Reading a minibinder's interface with Arachis thioredoxin

The starting design is a helical minibinder of 72 residues that rests three of its helices on thioredoxin from Arachis.

Target: MCGTAITEINETQFNDTVLKANRSVLVEFVANWCGPCRLISPTMESLTQEYEDRLTVTKVDHDANPRLIEEYKVYELPTLIHFKNGQEVPESRRESAITKVKLKDYVDALLESISIS

Starting design: DDEDDDDYDERVEAYLELNQRELYELIREGVQAGMSAREIYRRVRRRGKTKQQRKYAKNYFRYHYRRLARLR

The two are predicted to dock like this:
Amino acid sequence: MCGTAITEINETQFNDTVLKANRSVLVEFVANWCGPCRLISPTMESLTQEYEDRLTVTKVDHDANPRLIEEYKVYELPTLIHFKNGQEVPESRRESAITKVKLKDYVDALLESISIS
Amino acid sequence: DDEDDDDYDERVEAYLELNQRELYELIREGVQAGMSAREIYRRVRRRGKTKQQRKYAKNYFRYHYRRLARLR
């Protein structure tokens, strides 16, 4: 349990880490200059550790990964997208600044959706 | 510590007041119209009402202008 639970990935790793994953992946798009991204960072790490057995959480640097930003049309930071079975889950986006309560509600709803078959 | 949560929420609301999609569209439209980088930046920066919002808008402009200008 040493180190961070959230792995940063880039464009060359995205396909294998996110799209070919055999479980749900939550991708967080962030940037080092993004104040609202820093506000949620501790909560994201906590939630990642709590749910590591059911959900993989990754982050993508907005500035370093222009192809992913263009492909997924990331115009607001932070942006959270749930991927499952190699695809963006419809209506899974959460964009822009978010409170701790709403972030937890978002993740809880996400986890309920992957538990229901 | 709960008092820090109130300050956190206020900071979130301040960032939400800065409409990021509007910033994107200002940059995209300005590039398409052939406006200079300086003129587009002025329009983007004016959307920020606080120092924190203006700093965010500056970095947002820097990233998106460079990319959109190269795609012409």

Helix 1 lies along the target's P36, L39 and A97 to K100, helix 2 meets its Y75 to L77, and helix 4 covers its W33 and H62. Every structure and binding effect here is computed, and none is measured. Each round mutates the parent sequence, the best design so far, and mutated positions always belong to the binder.

1. Problem: Take D to L at position 9 and Y to H at position 60. D9 grazes target T99, while Y60 packs against target W33 and hydrogen-bonds to the backbone of target Y75. Is this variant predicted to lose its grip? Solution: Yes, badly, and no reliable pose emerges. Histidine may be too short to reach that backbone, though L9 could share the blame.

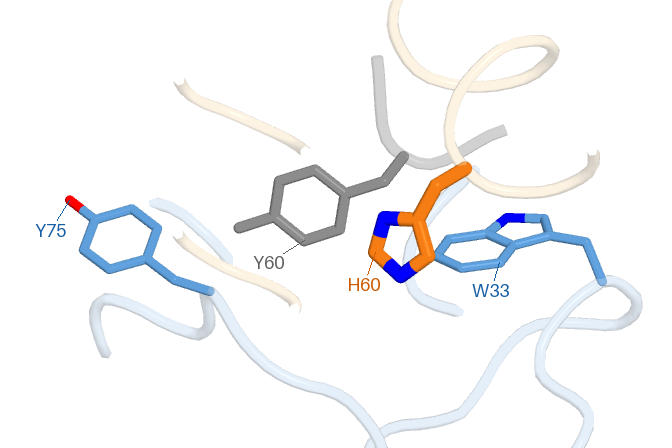
Y to H at position 60 near target W33 and Y75, with the old side chain gray, the new one orange and target residues blue. Here and below, any dashes link polar atoms that lie close in one sampled model; the discussion ignores those that don't recur across predictions.

2. Problem: Y56 covers target W33, C34 and P36, and N59 touches target W33. Would Y to F at position 56 with N to Q at position 59 be a predicted gain or loss? Solution: Neither, so the parent stays. Both keep their partners, suggesting that the hydroxyl at 56 is dispensable.

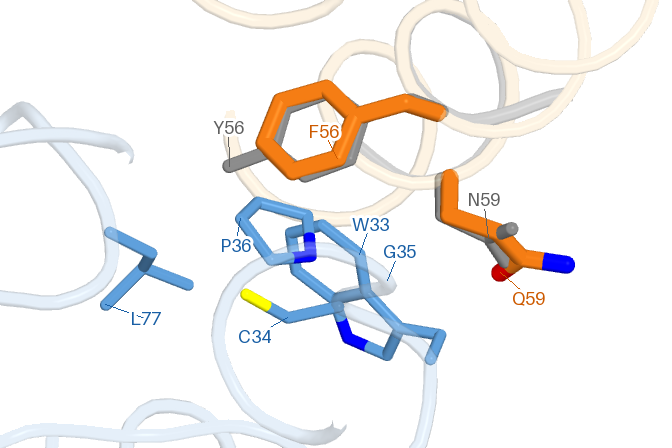
Y to F at position 56 and N to Q at position 59, beside target W33, C34 and P36.

3. Problem: L16 rests on target A97. Q20 touches target E76 and hydrogen-bonds to target S96 and the L77 backbone. What affinity change is expected from L to A at position 16 with Q to N at position 20? Solution: A large decrease, with no dependable pose. Both side chains shorten and may no longer reach their partners.

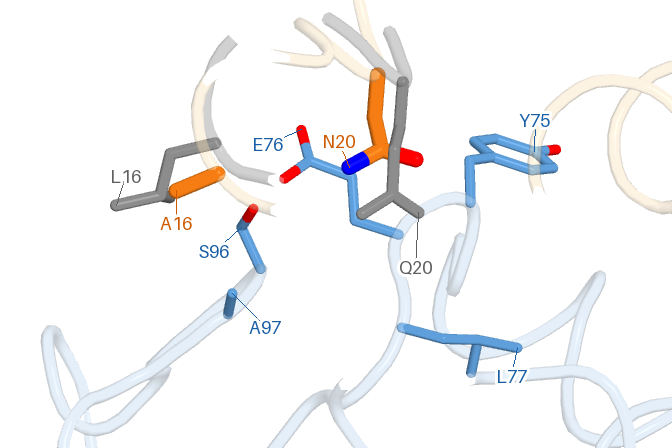
L to A at position 16 and Q to N at position 20, near target E76, L77, S96 and A97.

4. Problem: V12 sits against target A97, I98 and T99, and Y60 bridges target W33 and Y75. Do V to L at position 12 and Y to F at position 60 loosen the modelled grip? Solution: Yes, so both are dropped. L12 trades target A97 and I98 for P36 and L39, while F60 packs only against target Y75. Crowding at 12 or the lost hydrogen bond at 60 could be responsible.

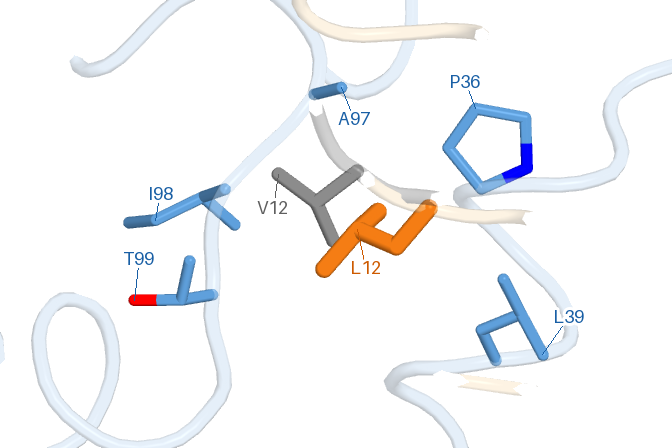
V to L at position 12, among target P36, L39 and A97 to T99.

5. Problem: Y8 touches target L39, T99 and K100 and hydrogen-bonds to the L39 backbone, while Y56 covers target W33, C34 and P36. Are Y to V at position 8 and Y to L at position 56 a computed gain or loss? Solution: Neither, and the parent stands. V8 keeps target L39 and K100, and L56 only target W33. New links, including a salt bridge from binder D5 to target K104, may compensate.

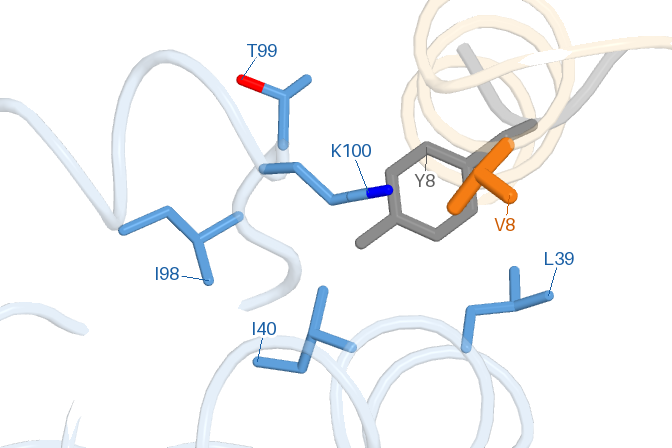
Y to V at position 8, near target L39, T99 and K100.

6. Problem: R21 forms salt bridges with target E76 and E95, and Y60 bonds to the target's Y75 backbone. How should predicted affinity respond to R to K at position 21 with Y to Q at position 60? Solution: It falls sharply, leaving no trustworthy pose. Lysine may span two carboxylates less well than arginine, and glutamine lacks tyrosine's ring and reach.

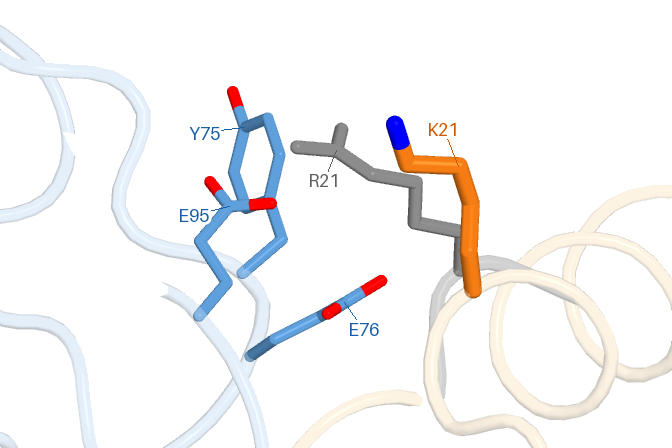
R to K at position 21, near target Y75, E76 and E95.

7. Problem: D9 grazes target T99, and H64 leans on target H62. Would D to N at position 9 with H to W at position 64 weaken the predicted hold? Solution: No, it tightens, and this becomes the parent sequence. N9 still only brushes target T99, but W64 adds target I69 and Y75. The broad indole covering nonpolar surface is a likely cause, although neither mutation is tested alone.

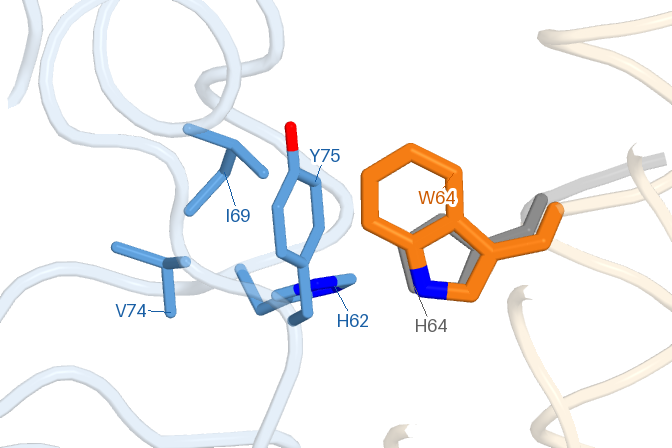
H to W at position 64, among target H62, I69 and Y75.

8. Problem: Y8 lies against target L39, T99 and K100, and Q20 bonds to target L77 and S96. Is Y to F at position 8 with Q to W at position 20 a modelled gain or loss? Solution: A heavy loss, without a credible pose. Tryptophan probably cannot fit where a slim amide makes hydrogen bonds, though F8 may contribute.

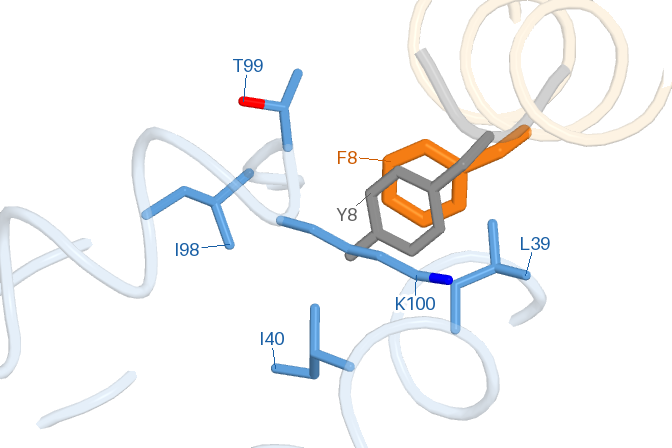
Y to F at position 8, beside target L39, T99 and K100.

9. Problem: Y24 touches target Y75, and Y56 covers target W33, C34 and P36. What is expected of affinity after Y to R at position 24 and Y to F at position 56? Solution: An increase, and both carry forward. Each keeps its partners, while binder R21 gains target Y75 and binder Y63 gains target I69. Binder W64 leaves target H62, and binder K55 nears the like-charged target R38. Arginine can lie flat on an aromatic ring, and F56 seemed neutral in round 2, so R24 is the likelier, though unproven, contributor.

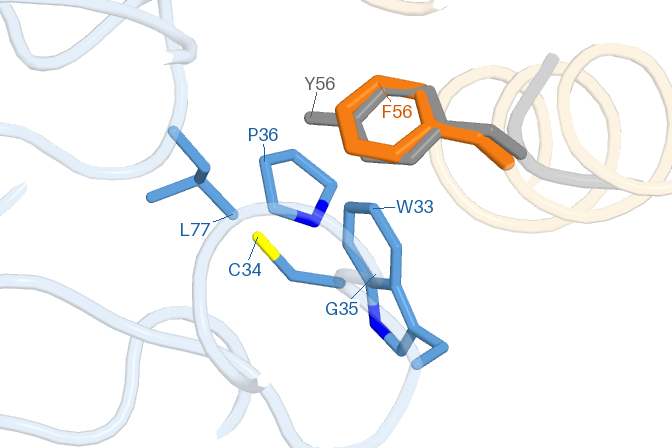
Y to F at position 56, against target W33, C34 and P36.

10. Problem: Y8, still against target L39, T99 and K100, now bonds to the target's I98 backbone, and R24 rests on target Y75. Do Y to F at position 8 and R to Y at position 24 cost predicted grip? Solution: Yes, and neither is kept. F8 adds target I40 but cannot make that hydrogen bond, and Y24 keeps target Y75 without the positive charge. Either loss could matter.

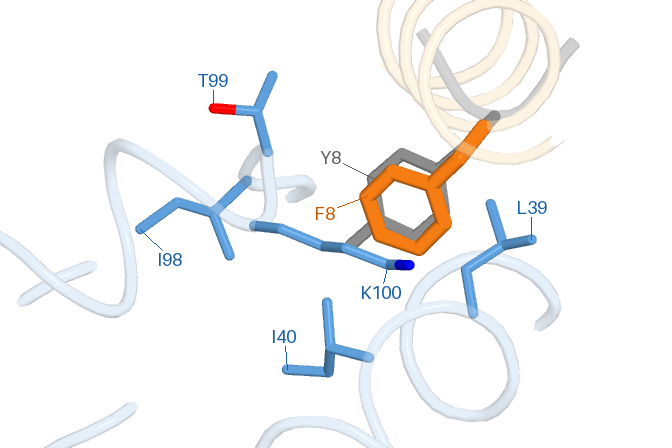
Y to F at position 8, near target L39, I40 and I98 to K100.

11. Problem: N59 touches target W33, and Y63 touches target H62, D63 and I69. Would N to D at position 59 with Y to F at position 63 help or hurt computed binding? Solution: They hurt, so the parent stays. F63 loses target I69. D59 remains on target W33, where a negative charge may be unwelcome.

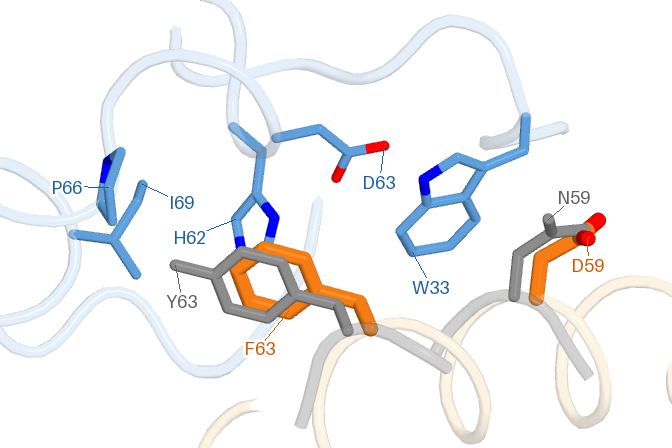
N to D at position 59 and Y to F at position 63, near target W33, H62, D63 and I69.

12. Problem: V12 meets target A97 to T99, and N59 meets target W33. What affinity change is expected from V to A at position 12 with N to D at position 59? Solution: A decrease, so both are discarded. A12 keeps only target T99, and binder Y15 slips off target L39. Alanine probably underfills the site, though D59, still on target W33, is again a suspect.

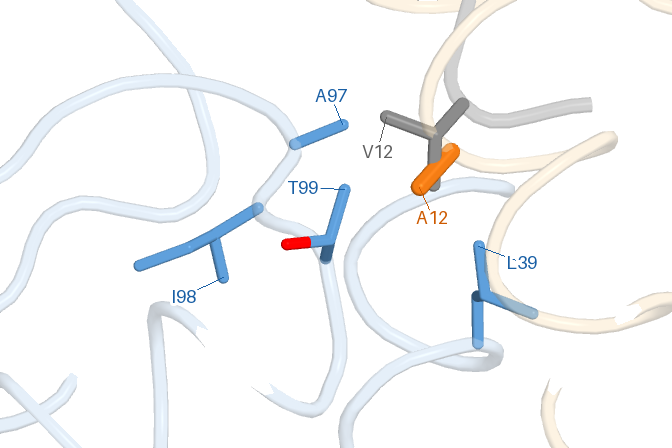
V to A at position 12, near target L39 and A97 to T99.

13. Problem: F61 has no lasting target contact, while Y63 touches target H62, D63 and I69. Do F to V at position 61 and Y to F at position 63 loosen the modelled grip? Solution: Yes, and the parent stands. The contacts are unchanged and do not explain it.

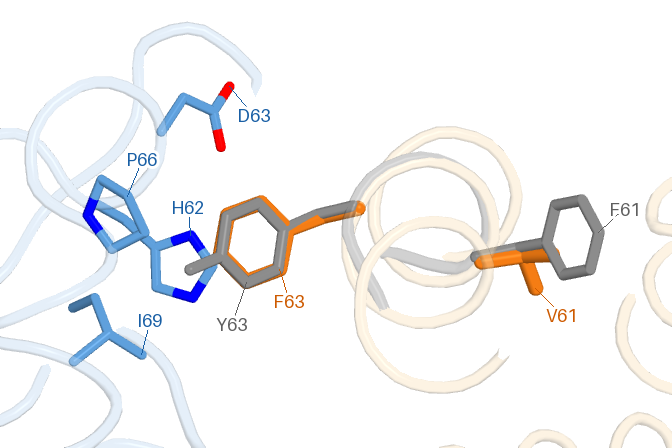
F to V at position 61 and Y to F at position 63, with target H62, D63 and I69.

14. Problem: L16 rests on target A97, and F56 covers target W33, C34 and P36. Are L to I at position 16 and F to N at position 56 a predicted gain or loss? Solution: A large loss, and the pose becomes unreliable. Tyrosine, phenylalanine and leucine are all tolerated at 56, so a small polar amide may suit this nonpolar patch poorly. Isoleucine's branching could also disturb helix 1.

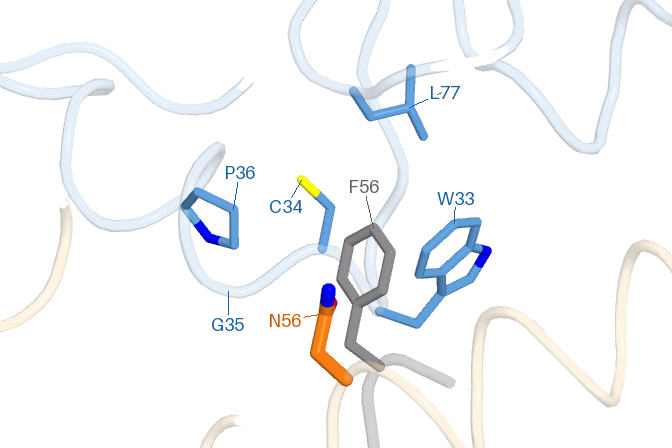
F to N at position 56, beside target W33, C34 and P36.

15. Problem: Y8 touches target L39 and I98 to K100, and Y15 lies over target G35, P36 and L39. What happens to expected affinity with Y to H at position 8 and Y to V at position 15? Solution: It decreases, so neither survives. H8 has no stable contact, V15 keeps only target P36, and binder D5 loses its salt bridge to target K100. Helix 1 apparently shifts without its tyrosines.

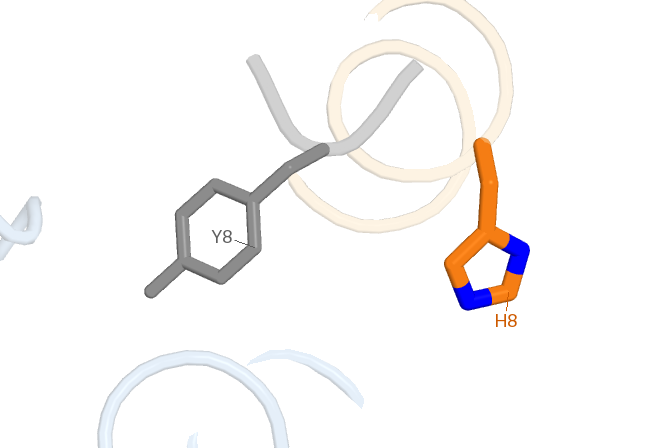
Y to H at position 8, with the parent laid onto the new pose and no target residue drawn.

16. Problem: Y15 covers target G35, P36 and L39, and Y63 meets target H62, D63 and I69. Would Y to R at position 15 with Y to R at position 63 weaken the predicted grip? Solution: Yes, severely, with no convincing pose. Flexible, charged chains probably replace these packed rings poorly.

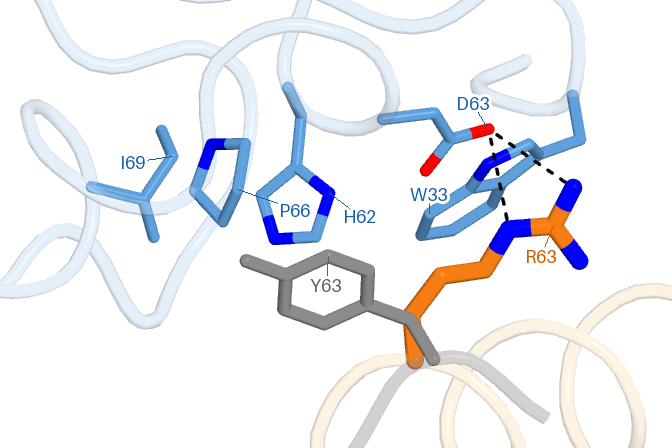
Y to R at position 63, near target H62, D63 and I69.

17. Problem: R11 touches target L39, and R24 touches target Y75. Is R to A at position 11 with R to M at position 24 a computed gain or loss? Solution: A loss, and the parent stays. Both contacts persist and offer no explanation, though two positive charges disappear.

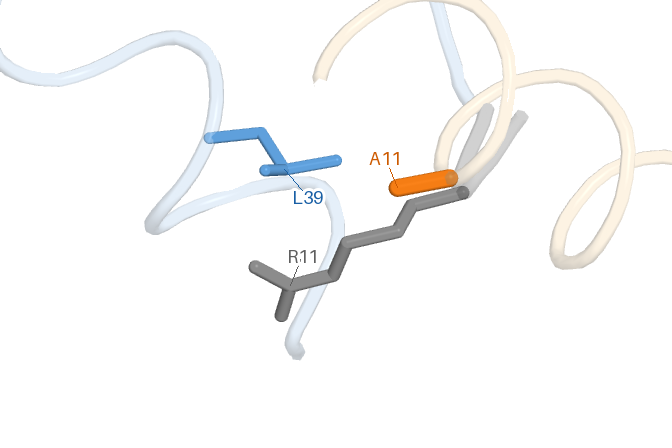
R to A at position 11, beside target L39.

18. Problem: R24 rests on target Y75, and N59 on target W33. What affinity change is expected from R to Q at position 24 with N to H at position 59? Solution: A decrease, so neither is kept. The unchanged partners give no reason, but every variant that removes R24 fares worse, hinting that its charge matters.

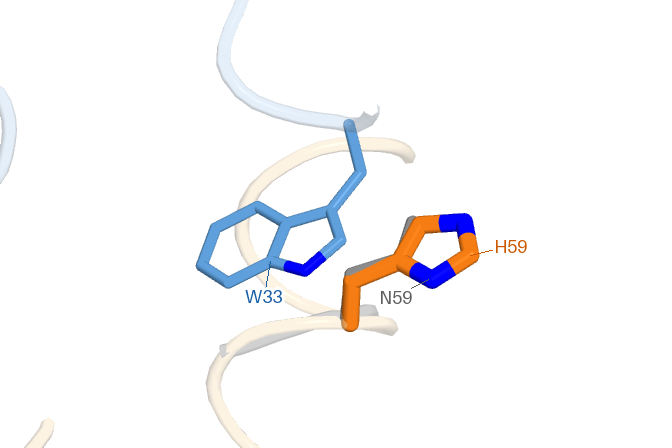
N to H at position 59, beside target W33.

The best design comes from round 9 and carries N9, R24, F56 and W64. Its predicted binding is far better than the start's, with a confidently modelled interface.

Final design: DDEDDDDYNERVEAYLELNQRELRELIREGVQAGMSAREIYRRVRRRGKTKQQRKFAKNYFRYWYRRLARLR

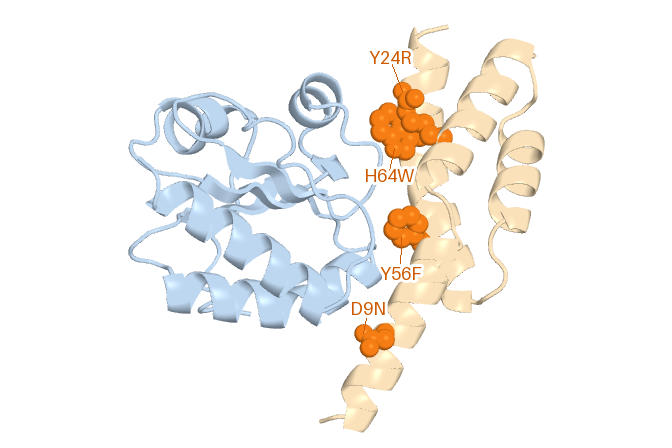
The final complex, target pale blue and binder pale orange, with side chains that differ from the start as orange spheres.

What does this target want? Mutations come in pairs, so single-position preferences are inferences. On helix 1, the predictions favor valine at 12 and leucine at 16 along the target's A97 to T99 loop, with tyrosines at 8 and 15 around target L39, although 8 can accept valine. On helix 2, they favor glutamine at 20 for hydrogen bonds, arginine at 21 for target E76 and E95, and arginine at 24 against target Y75. On helix 4, they favor a hydrophobic residue at 56 and a neutral amide at 59 by target W33, tyrosine at 60 for the target's Y75 backbone, and tyrosine at 63 and tryptophan at 64 by target I69. They disfavor resizing 12 or 20, aspartate at 59, a small polar residue at 56, and replacing the tyrosines at 15, 60 or 63.